Student: The target is a bacterial 3-hydroxyacyl-[acyl-carrier-protein] dehydratase: MITLDIKQIKEIIPQRDPMLFVDEIIVEEPGKRVVGIKYITIKESFFQGHFPGEPIMPGTLIIEAMAQASTFLFYEPEKKFQKLNFYLGIVKDARFLSPVVPECTLKITAEALRLTEESAYVKAKAAIEDKKVCEAELVFVRRKG

The starting antibody Fv is: VH: QVQLQHSGGGLEQPGGSLRISCAASGFSVSRNNMSWVRQAPGKGLQWVSTIRGFSGATHYADSVRGRFTVSRDTSKNMVYLQMNSLRVEDTALYYCVKDLGTDFFWGQGTLVTVSS VL: DIQMTQSPATLSVSPGETVTLSCRASQSVDKYLAWYRHKAGQAPMILVSGYNTRASGAPARFSGSGYGTEFTLTITSLQSEDFAVYYCLQNYSSLWTFGQGTKVEVK

Where do they meet?

Tutor: All structures and binding outcomes here are computed, not measured. H: and L: mark the antibody's heavy and light chains, each numbered sequentially; target residues have no prefix.

The heavy chain covers target strands, with H:Asn33 and H:Arg52 engaging Glu24, and H:Phe54 lying against Ile37, Thr105 and Lys107. The light chain meets a helix bearing Ile6, Lys7 and Lys10, plus the loop residues Asp5, Asp17 and Lys43.

Student: What does H:Leu100→Asn + L:Lys31→Arg do?

Tutor: Predicted binding stays about the same. In CDR-H3, asparagine rests against Tyr39, which leucine only grazes. In CDR-L1, arginine preserves the salt bridge to Asp17 but sits near the like-charged Lys38. The starting design stays.

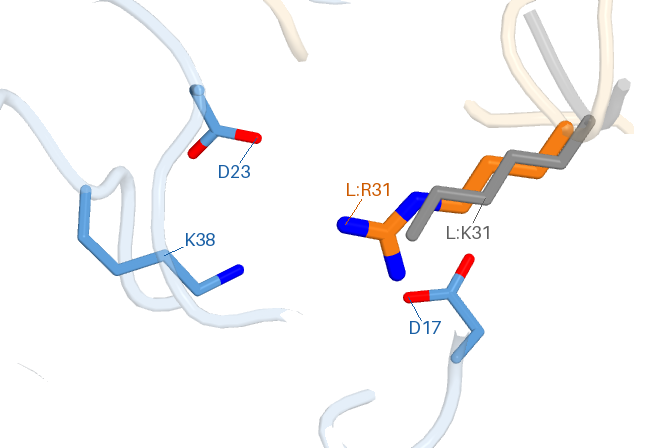
L:Lys31→Arg near Asp17, Asp23 and Lys38, with the old side chain gray, the new one orange and target residues blue. These views use one predicted model apiece and draw its polar contacts as dashes; the text goes by what most predictions agree on, which may be fewer bonds.

Student: And L:Gly50→Phe + L:Tyr51→Thr + L:Ser94→Arg?

Tutor: This mutant is predicted to diminish binding sharply. Originally, the backbone of L:Gly50 hydrogen-bonds to Lys43, L:Ser94 hydrogen-bonds to Asp5, and L:Tyr51 has no stable partner. The mutant has no reliable pose. Bulky replacements for two small residues may crowd the interface, but no single change can be blamed.

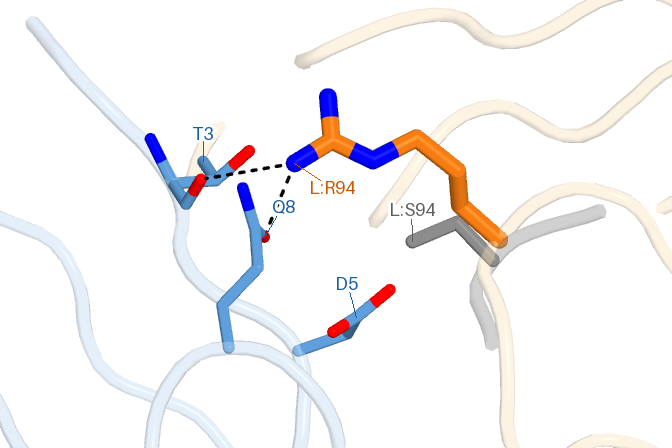
L:Ser94→Arg with the target's Thr3, Asp5 and Gln8.

Student: What about L:Thr53→Asp?

Tutor: It is expected neither to help nor to hurt. This CDR-L2 residue trades a hydrogen bond to Lys43 for a salt bridge. Perhaps the charge pair only repays the cost of shedding water. The change is not kept.

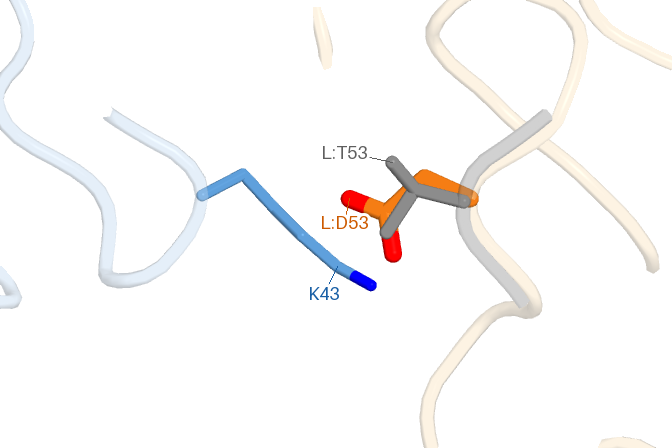
L:Thr53→Asp beside the target's Lys43.

Student: How does L:Ser93→Asn fare?

Tutor: Binding is predicted to hold steady. In CDR-L3, serine brushes Asp5 and Lys7, while asparagine settles against Lys7. That contact apparently adds little, and the starting design remains.

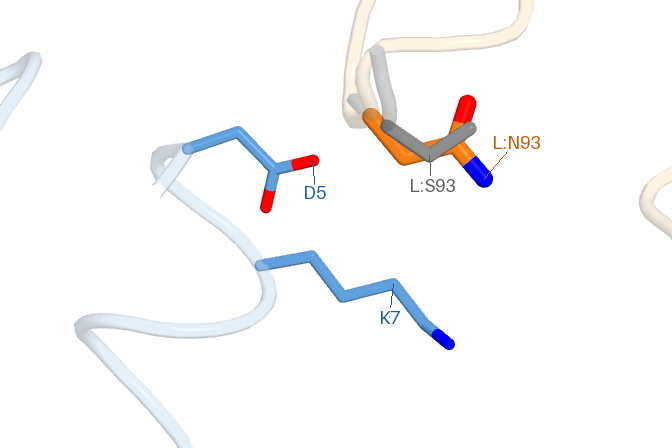
L:Ser93→Asn with the target's Asp5 and Lys7.

Student: What of H:Arg52→Val + H:Leu100→Tyr + L:Tyr32→Arg?

Tutor: It is expected to hurt badly, and no dependable pose emerges. Valine cannot reproduce the salt bridge from H:Arg52 to Glu24, and arginine replaces a ring lying on hydrophobic Ile6. Either might matter, as might the larger tyrosine near Tyr39.

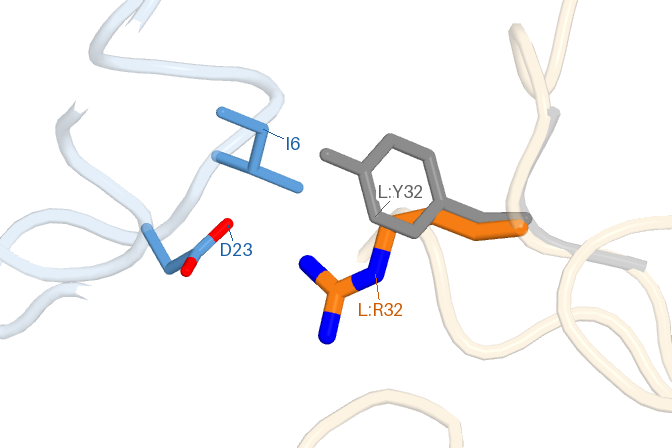
L:Tyr32→Arg, laid onto the earlier design's pose, with the target's Ile6 and Asp23.

Student: And H:Asn33→His + L:Tyr92→Asp?

Tutor: The pair is predicted to diminish binding greatly. H:Asn33 hydrogen-bonds to Glu24 and Tyr39, while L:Tyr92 covers Ile6 and Lys7. The mutant's placement is uncertain, but histidine may not fit those bonds, and a short, charged aspartate is a poor cover for isoleucine.

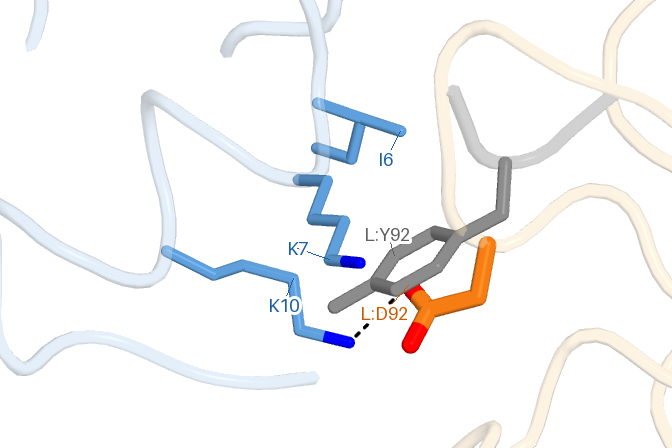
L:Tyr92→Asp with the target's Ile6, Lys7 and Lys10.

Student: What happens with H:Gly101→Phe + L:Lys31→Tyr + L:Tyr32→Met?

Tutor: These are expected to hurt severely, with no trustworthy pose to inspect. They add a ring where glycine skims Tyr39, remove the charge facing Asp17, and replace the ring on Ile6 with a flexible chain. Their effects cannot be separated.

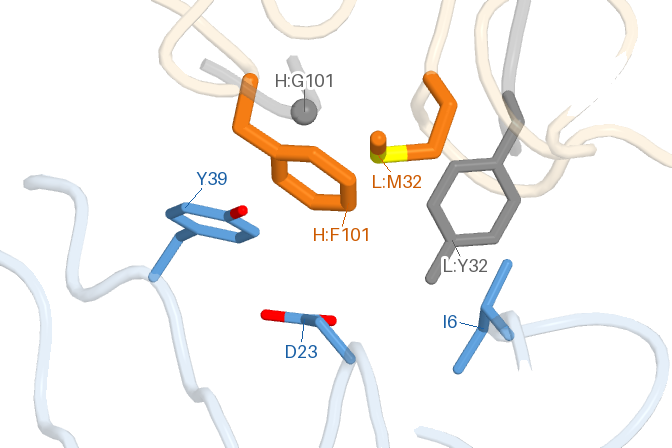
H:Gly101→Phe and L:Tyr32→Met with the target's Ile6, Asp23 and Tyr39.

Student: And L:Lys31→His alone?

Tutor: It is predicted to diminish binding. The salt bridge to Asp17 gives way to a glancing contact. Histidine is shorter and mostly neutral, so with arginine tolerated earlier, this position seems to need a long, positive side chain. The starting design still leads.

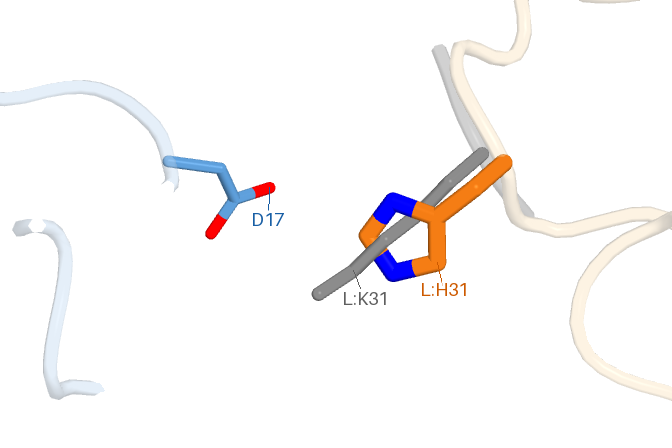
L:Lys31→His beside the target's Asp17.

Student: What about H:Leu100→Arg + L:Asn91→Leu + L:Ser93→Asp?

Tutor: This mutant is predicted to boost binding and becomes the best design so far. Arginine lies along Tyr39 and hydrogen-bonds to the backbone of Cys104, which leucine's side chain cannot do. L:Asp93 leans on Lys7, and L:Gln27 gains a hydrogen bond to that lysine. Position L:91 has no lasting contact before or after. Arginine's reach is a plausible explanation, but the credit belongs to the set.

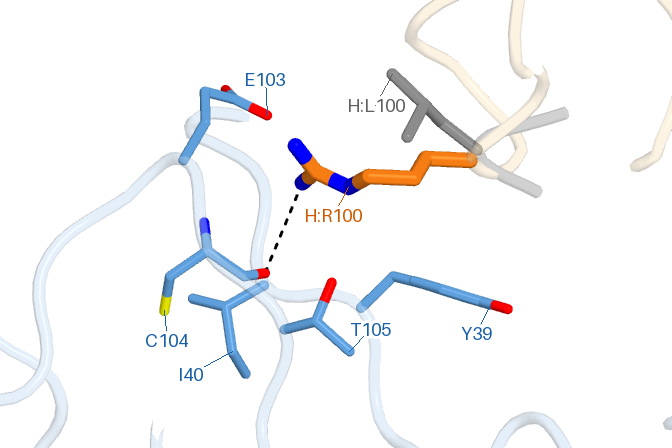
H:Leu100→Arg with the target's Tyr39, Ile40, Glu103, Cys104 and Thr105.

Student: From there, what does L:Ser49→Val + L:Tyr92→Glu do?

Tutor: It is expected to hurt, so neither change is kept. Glutamate forms a salt bridge to Lys10 and still meets Lys7, but loses tyrosine's contact with Ile6. Covering that hydrophobic residue may be worth more than a charge pair. Framework position L:49 has no steady target contact either way, though it could act indirectly.

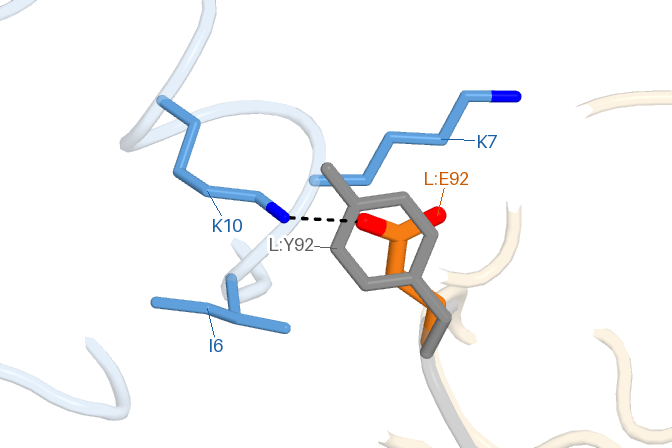
L:Tyr92→Glu with the target's Ile6, Lys7 and Lys10.

Student: And L:Tyr51→Lys + L:Thr53→Asp?

Tutor: Together they are expected to help, giving a new best design so far. The contacts do not explain it: L:51 still has no stable partner, and aspartate rests on Lys43 as threonine does. Aspartate alone makes little difference in the starting design, so the lysine, the pairing or the new background may matter.

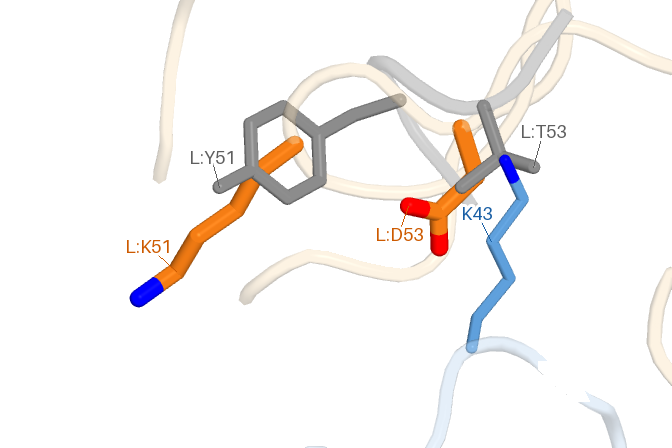
L:Thr53→Asp and L:Tyr51→Lys with the target's Lys43.

Student: How about H:Arg31→Leu + H:Phe54→Thr + L:Tyr92→Phe?

Tutor: They are predicted to diminish binding and are dropped. Leucine still touches Glu129 but forfeits the salt bridge to Asp130. Threonine meets Ile26 and Ile37 but gives up Thr105 and Lys107. L:Phe92 retains tyrosine's contacts, and H:Asn33 picks up a hydrogen bond to Tyr39. The heavy-chain losses look the likelier cause.

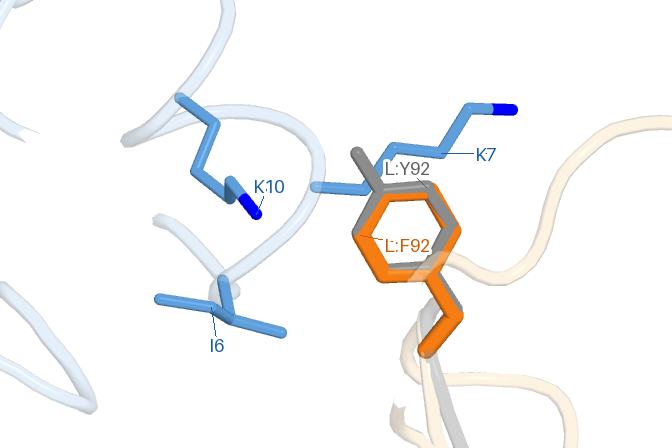
L:Tyr92→Phe with the target's Ile6, Lys7 and Lys10.

Student: What does H:Asp99→Gln do?

Tutor: It is predicted to boost binding, and is carried forward in the best design so far. Neither residue holds a contact with the target, so the reason is unclear. Removing a negative charge might reshape CDR-H3 or free the neighboring H:Arg100.

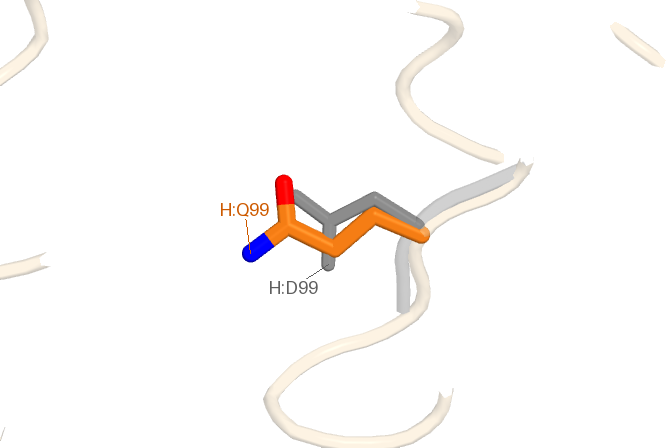
H:Asp99→Gln, with no target residue close enough to be drawn.

Student: And H:Ser55→Arg + H:Gly101→Ala + L:Asp93→Glu?

Tutor: This mutant is expected to hurt a great deal, despite new salt bridges from H:Arg55 to Glu28 and from L:Glu93 to Lys7. Alanine presses on Tyr39, and H:55 switches from Ile26 to Met1. H:Arg52 now touches Thr3, while H:Phe54 leaves Thr105 and gains Ile26 and Val35. Three larger side chains may push the antibody out of its better fit.

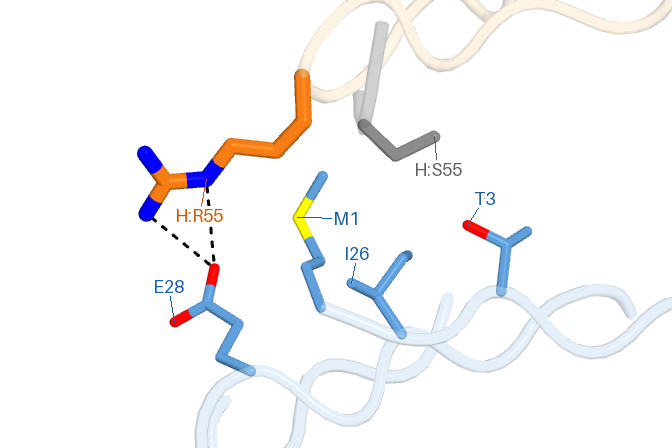
H:Ser55→Arg with the target's Met1, Thr3, Ile26 and Glu28.

Student: What about L:Tyr92→Phe by itself?

Tutor: Predicted binding is essentially unchanged, and tyrosine stays. Both rings cover Ile6 and Lys7, and the backbone hydrogen bond to Lys7 persists. The hydroxyl seems dispensable, which supports blaming the heavy-chain changes in the earlier mutant containing L:Phe92.

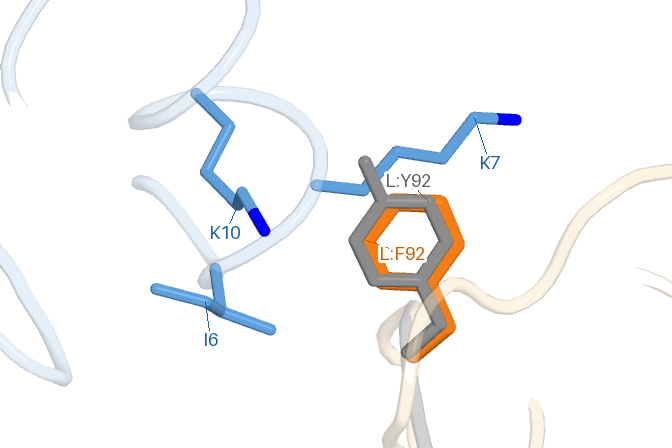
L:Tyr92→Phe alone, with the target's Ile6, Lys7 and Lys10.

Student: Which design comes out best overall?

Tutor: The one carrying H:Asp99→Gln + H:Leu100→Arg + L:Tyr51→Lys + L:Thr53→Asp + L:Asn91→Leu + L:Ser93→Asp. It is predicted to bind far better than the start, with a confidently modelled interface. Here H:Arg100 also bonds to the Ile40 backbone and forms a salt bridge with Glu103.

Its sequence is: VH: QVQLQHSGGGLEQPGGSLRISCAASGFSVSRNNMSWVRQAPGKGLQWVSTIRGFSGATHYADSVRGRFTVSRDTSKNMVYLQMNSLRVEDTALYYCVKQRGTDFFWGQGTLVTVSS VL: DIQMTQSPATLSVSPGETVTLSCRASQSVDKYLAWYRHKAGQAPMILVSGKNDRASGAPARFSGSGYGTEFTLTITSLQSEDFAVYYCLQLYDSLWTFGQGTKVEVK

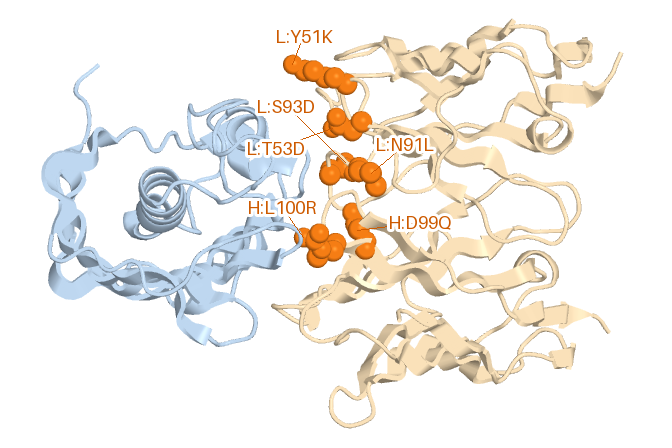
The whole final complex, with the target pale blue, the binder pale orange and side chains that differ from the start as orange spheres.

Student: So what does this target want from a binder?

Tutor: The predictions favor a long, positive side chain at L:31 facing Asp17, an aromatic ring at L:92 over Ile6 and Lys7, and glutamine over aspartate at H:99. With support only from combined changes, they favor H:Arg100 reaching past Tyr39, L:Lys51 with L:Asp53, and keeping H:Arg31 on Asp130, H:Asn33 and H:Arg52 on Glu24, and the rings of H:Phe54 and L:Tyr32.

They caution against enlarging H:55, H:101, L:50 or L:94, though each is only changed alongside others. They also disfavor sacrificing hydrophobic packing for a charge pair: no mutant that gains a salt bridge to a new partner at the expense of existing packing is predicted to bind better.